The target is a ubiquitin-like domain-containing protein from the alga Emiliania huxleyi. The site of interest spans several of its strands and a neighbouring helix.

Target sequence: MADEAKPEVNKINVRVKNQGGEEIHFALKSTTKLSKMMQAYADRQGQPVDSFRFVFDGERLNPDHTVDDAGLEDQDSIDAFQEQVGGHADKERAAPSFGK

The starting design, an 85-residue minibinder: NNIMELEKFTIVLIKDPLKEGNRTTFEAEVYYKGILIAVLYVIYDDDEDDDPDLIEINYPNEKEPIYLSAKQTSEIGNFVFKKIQ

The predicted pose of the binder on its target:
Amino acid sequence: MADEAKPEVNKINVRVKNQGGEEIHFALKSTTKLSKMMQAYADRQGQPVDSFRFVFDGERLNPDHTVDDAGLEDQDSIDAFQEQVGGHADKERAAPSFGK
Amino acid sequence: NNIMELEKFTIVLIKDPLKEGNRTTFEAEVYYKGILIAVLYVIYDDDEDDDPDLIEINYPNEKEPIYLSAKQTSEIGNFVFKKIQ
């Protein structure tokens, strides 16, 4: 009876897919906050985390929720959408470019 | 050098592990039969248990990936983490 305490069954694989069809896979504990996954995804993309929206099952994921709170299960897919930066008139001047 | 063997996998630690406060991160390549099948980016927070909080997995063969299960990924991450202690 001493071997049933292996909680590794609480880990799941999820995938995060972007608009270009690229996927990044994550193995996550059920107690991991989604913000950790979101930050890791953004770091891999070289972009700020707040430039992405993460959607699962038609709803935007809350970064303060855990994997379990979001109802994610093994092999679930999360969609990552990058916010549009357009809408300004075609950068007609080099606005102060302090960003990279 | 940072080559390790776990069962049928050859694991190569790519960079020195990074420790920042209570977080340890590392990057490892996983080979099966001489073929790179996955790259792991592993995060351990607080070093309080053997289980990583998060493992990011990149599968380089986009057409015919050889996937690792969550259990396999966790075992590899824990194995490497214990080795670099």

The binder lays its sixth strand alongside the target's His25 to Ala27. Each step mutates the baseline, meaning the best design so far. All structures and outcomes here come from computed predictions, not from measurements.

Q: Consider L18V+I55V+E62P. Binder Ile55 pairs its backbone with target Ala27, while the other two make no lasting contact. Does predicted binding rise, fall or hold?

A: It rises, and all three mutations enter the baseline. Val55 keeps the same backbone hydrogen bond, and Val18 and Pro62 stay off the target, so the contacts don't explain the gain.

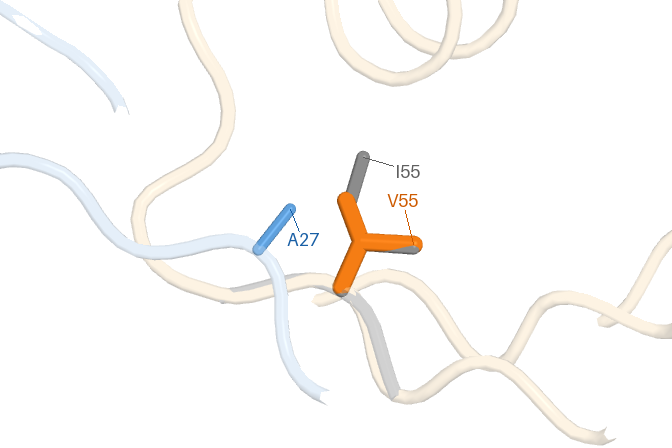
I55V beside target Ala27, with the old side chain gray, the new one orange and the target blue. These views use one predicted model apiece and draw its polar contacts as dashes; a bond that most other predictions lack is treated as absent in the text.

Q: Binder Pro52 grazes target Lys29, and Ile57 and Tyr59 both rest against target His25. Is predicted binding lost with P52A+I57V+Y59F?

A: Yes, it declines sharply. Ala52 gains a backbone hydrogen bond to target Lys11 and Phe59 still meets His25, but the binder's Val57 and Tyr67 no longer pack there. Thinner cover around the histidine may be the cost.

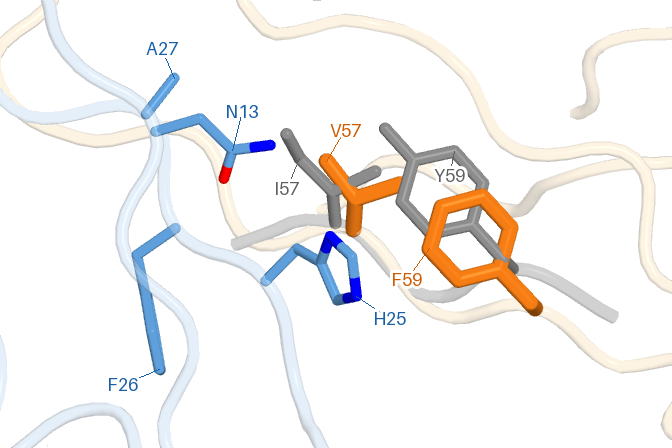
I57V+Y59F with target Asn13, His25, Phe26 and Ala27.

Q: Suppose Y41F+V55P+S74M were present, replacing residues that touch target Arg44, Ala27 and Lys11, respectively. Would we expect a poorer binder?

A: Yes, a far poorer one. Pro55 keeps a backbone bond to Ala27 and Met74 reaches more of the target, but Phe41 leaves Arg44. Proline may distort the strand, since its binder neighbours Asp53 and Leu54 also lose contacts.

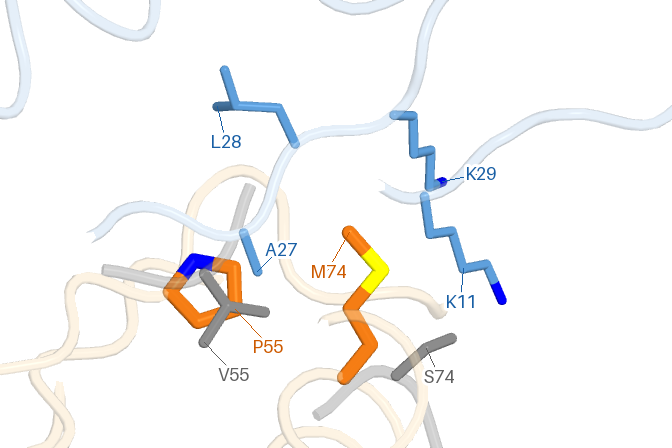
V55P+S74M with target Lys11, Ala27, Leu28 and Lys29.

Q: Binder Leu54 nestles among the target's Phe26, Leu28, Lys36, Met37 and Ala40. Binder Asp51 brushes target Lys11 and Lys29, and Ile57 lies against His25. Does D51E+L54K+I57R undermine the baseline's predicted binding?

A: Yes, severely, and the binder can no longer be placed reliably on the target. Putting a charged lysine into a largely hydrophobic pocket is a likely cause, though the other mutations may contribute.

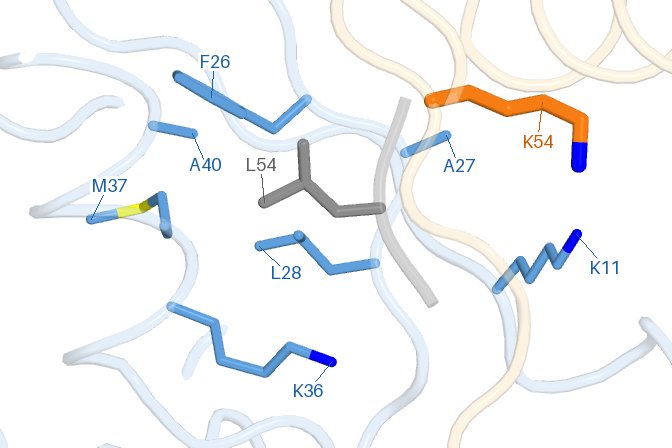
L54K with target residues including Phe26, Leu28, Met37 and Ala40.

Q: Binder Glu48 forms a salt bridge with target Lys29, Ile57 meets target His25, and Leu68 has a backbone hydrogen bond with target Asn13. Does E48D+I57S+L68S bring about stronger modelled binding?

A: No, it weakens greatly. Both serines keep their backbone bonds, but Ser57 stops packing against His25 and the shorter Asp48 loses the salt bridge. Backbone pairing alone seems insufficient.

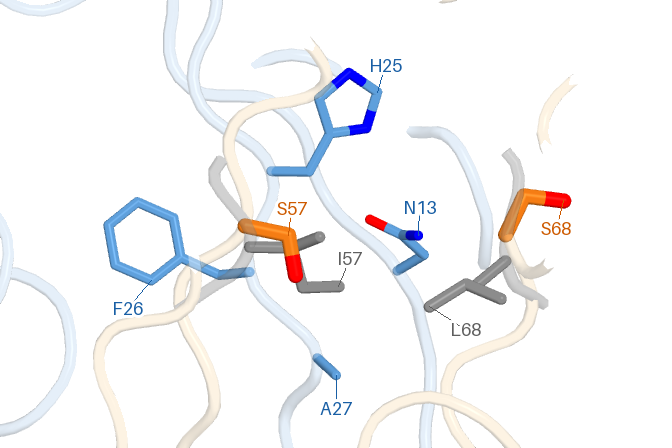
I57S+L68S with target Asn13, His25, Phe26 and Ala27.

Q: What's the verdict on E48R+E56K+Y67L? Binder Glu48 pairs with target Lys29, and Tyr67 leans on target His25. Binder Glu56 lies across the target's Ile24 and Phe26 and forms a salt bridge with its Arg44.

A: Unfavourable, with much weaker predicted binding. Lys56 keeps the packing without the salt bridge, while Arg48 and Leu67 drop out of contact. Two new positive charges probably suit this basic surface poorly.

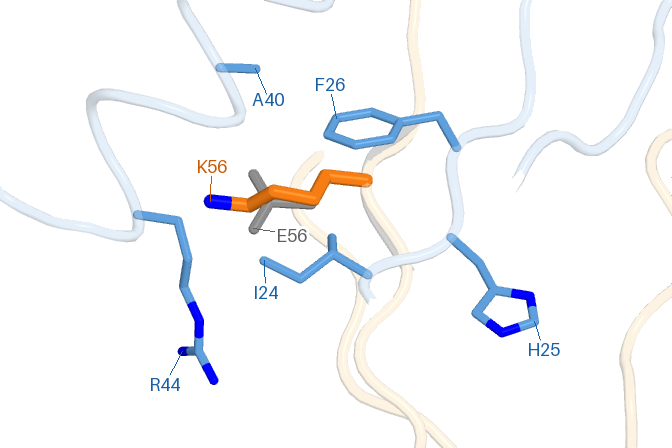
E56K with target Ile24, His25, Phe26, Ala40 and Arg44.

Q: Consider N78K, at a position in the binder's helix with no stable target contact. Does it raise, lower or preserve predicted binding?

A: It raises it, and Lys78 joins the baseline. This mutation alone earns the credit, yet the lysine makes no stable contact either, leaving the reason unclear.

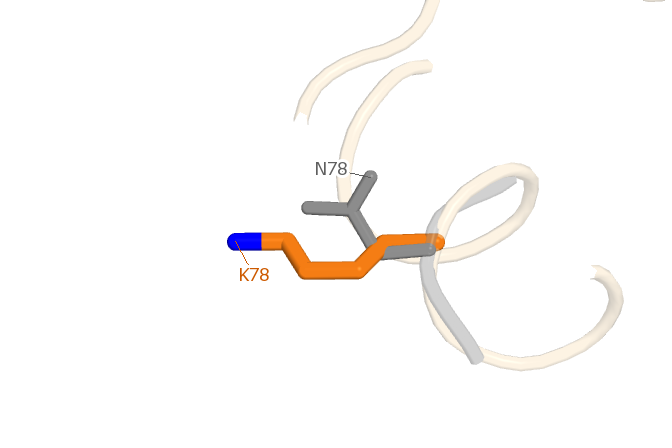
N78K, with no target residue near enough to draw.

Q: Binder Arg23 sits near the like-charged target Lys36, Tyr67 touches target His25, and Ala70 fits against target Lys11 and Ile12. Is computed binding lost with R23N+Y67T+A70S?

A: Yes, it falls steeply, despite new polar contacts elsewhere. Asn23 only skims Lys36 and Ser70 keeps its packing, but Thr67 leaves His25 and binder Thr73 leaves target Ala27. As in the sixth step, losing the aromatic ring at 67 is a suspect, though neither step isolates it.

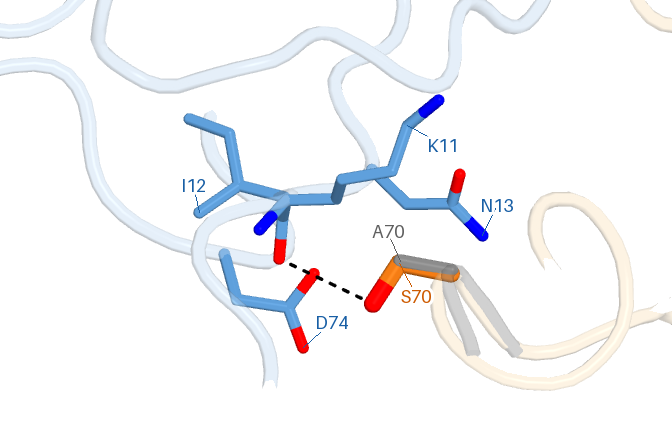
A70S with target Lys11, Ile12, Asn13 and Asp74.

Q: Suppose V55I restored the original residue where binder Val55 pairs with target Ala27. Would the design be a poorer binder in the model?

A: Yes, a poorer one. The backbone bond survives, while binder Asp51 stops packing against target Lys11. Valine is thus preferred in this background, perhaps because its smaller size lets the strand settle better, and it may have helped in the first step.

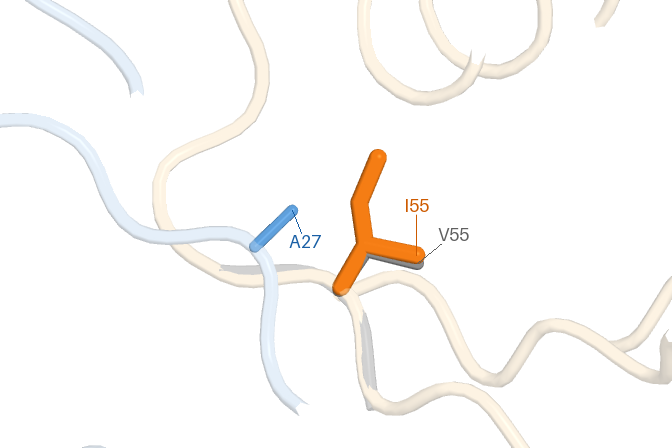
V55I beside target Ala27.

Q: Binder Leu54 fills the hydrophobic pocket, Glu56 pairs with target Arg44, and Thr73 rests on target Ala27. Does L54I+E56R+T73I undermine what the baseline does well?

A: Yes, predicted binding weakens. Ile73 still meets Ala27, but Ile54 misses target Lys36 and Ala40, and Arg56 sets a positive charge beside Arg44. A looser fit and repulsion plausibly outweigh the backbone bonds gained nearby.

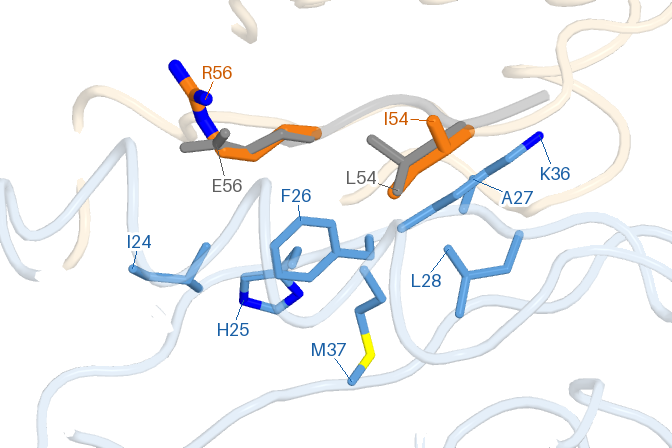
L54I+E56R with target Ile24 through Leu28, Lys36 and Met37.

Q: Binder Asp53 forms salt bridges with the target's Lys29 and Lys36, plus a backbone hydrogen bond with its Thr32. Binder Arg23 also lies near Lys36, and Leu68 bonds to target Asn13. Does R23Q+D53M+L68H bring about stronger predicted binding?

A: No, it becomes much weaker. Met53 lies against Lys36 but loses the aspartate's polar links, and Gln23 and His68 hardly reach their partners. Losing an acid between two lysines is probably a large part of the damage.

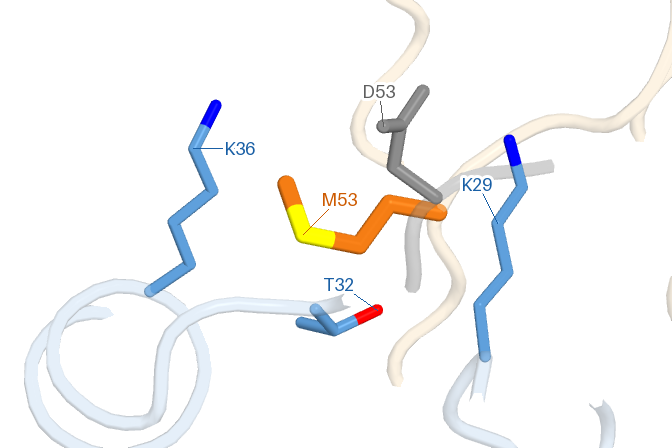
D53M with target Lys29, Thr32 and Lys36.

Q: What's the verdict on Y59Q, which replaces a ring on the binder's sixth strand that sits against target His25?

A: Unfavourable, with far weaker binding expected. Gln59 finds no lasting contact, and binder Glu56 stops packing against target Arg44. A flexible amide apparently cannot replace the broad face that tyrosine offers the histidine.

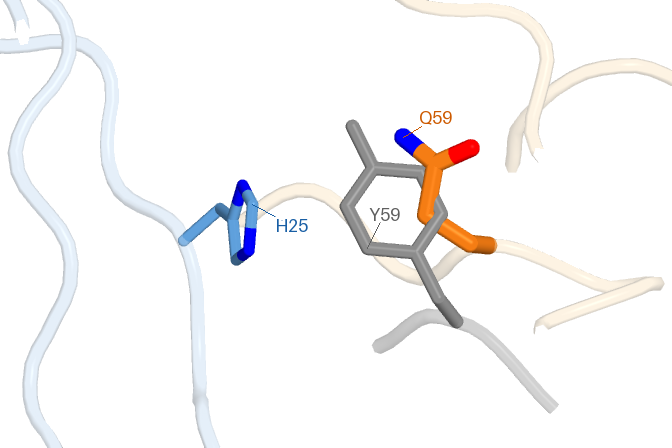
Y59Q beside target His25.

Q: Consider R23K+I57P+T73S. Binder Arg23 is near target Lys36, Ile57 both packs and pairs backbones with target His25, and Thr73 touches target Ala27. Does predicted binding rise, fall or hold?

A: It roughly holds, and the baseline stays. Lys23 is clear of Lys36, and Ser73 only grazes Ala27. Pro57, lacking an amide hydrogen, loses the backbone bond but still packs against His25, as valine and serine did not. Packing may matter more than that bond, though reduced repulsion at 23 could mask a cost.

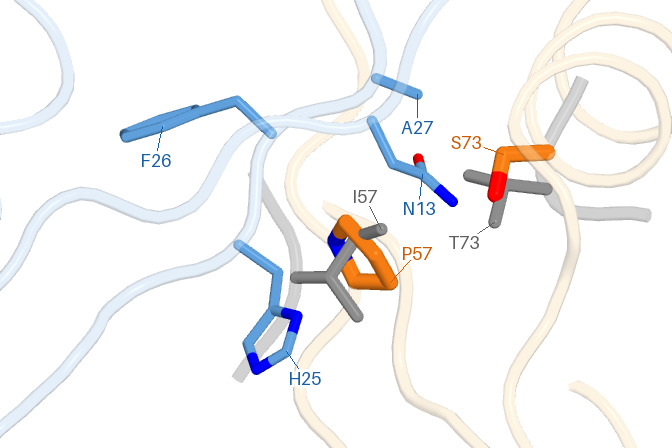
I57P+T73S with target Asn13, His25, Phe26 and Ala27.

Q: Asp45, in a binder loop, forms a salt bridge with target Lys36. Is modelled binding lost with D45V?

A: Yes, it drops heavily. Val45 scarcely reaches the lysine and cannot balance its charge. With nothing else mutated, the missing salt bridge is the simplest explanation.

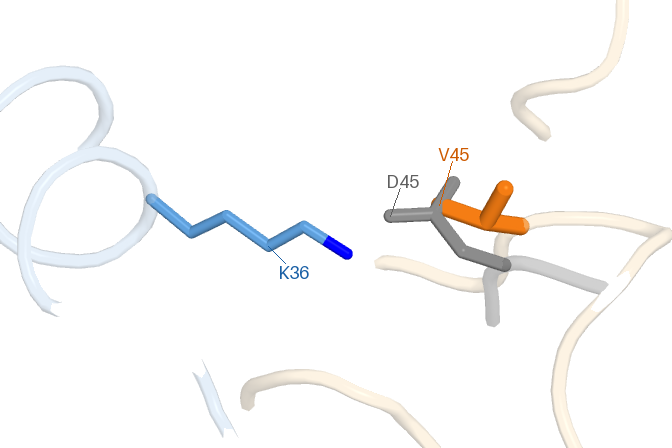
D45V beside target Lys36.

Q: Suppose E56L+S69N+A70D were present. Binder Glu56 pairs with target Arg44, Ser69 brushes target Asn13, and Ala70 tucks against target Lys11 and Ile12. Would we expect a poorer binder?

A: Yes, a much poorer one. Leu56 adds packing against target Ala40 but gives up the salt bridge, and Asn69 loses touch. Asp70 hydrogen-bonds to Asn13, while the binder's Leu68, Thr73 and Ser74 all lose contacts, suggesting that the larger side chain displaces the helix.

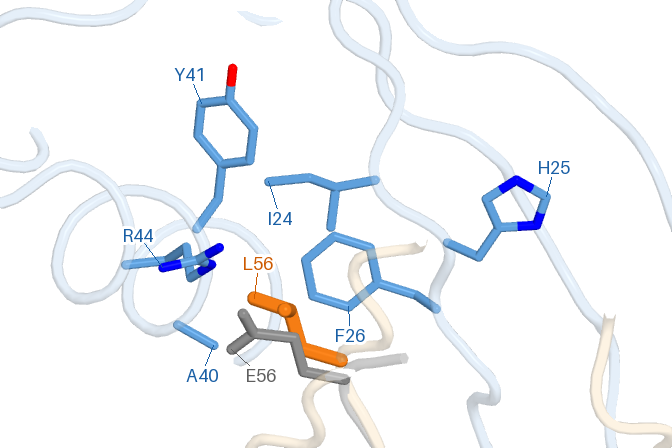
E56L with target Ile24, His25, Phe26, Ala40, Tyr41 and Arg44.

Q: E5Q+Y32L+I43L changes three binder strand residues, none in steady contact with the target. Does it undermine the baseline's predicted binding?

A: No, it builds on it, and all three are kept. Leu43 and binder Asp45 now pack against target Lys36, and binder Arg23 no longer crowds that lysine. Better surroundings for Lys36 may explain the gain, though Gln5 and Leu32 could help without touching the target.

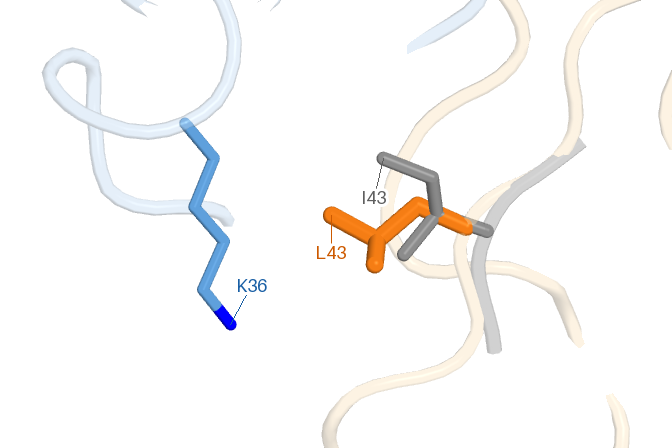
I43L beside target Lys36.

That design is the best overall. It carries E5Q+L18V+Y32L+I43L+I55V+E62P+N78K and is predicted to bind far better than the start, with a confidently modelled interface.

Final sequence: NNIMQLEKFTIVLIKDPVKEGNRTTFEAEVYLKGILIAVLYVLYDDDEDDDPDLVEINYPNPKEPIYLSAKQTSEIGKFVFKKIQ

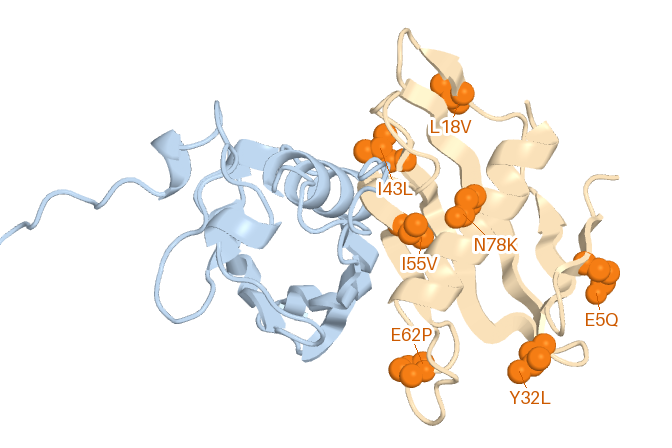
The final complex, with the target pale blue, the binder pale orange and the mutated side chains as orange spheres.

So what does this target want? The predictions favour a strand paired with its His25 to Ala27, with leucine at binder position 54 filling the pocket and valine rather than isoleucine at 55. They favour side chains that enclose target His25: binder Tyr59 most clearly, and probably Ile57 and Tyr67. In the binder's helix, a small residue such as Ala70 seems to suit the close approach to target Lys11 and Ile12.

Around that core, the predictions favour acids facing the target's positive charges: binder Asp45 for Lys36, Asp53 for Lys29 and Lys36, and Glu56 for Arg44, though only Asp45 is tested alone. Binder Leu43 may add useful packing beside Lys36. The changes to avoid, on this evidence, are removing those acids, putting positive charge at 54 or 56, and stripping the packing from around His25.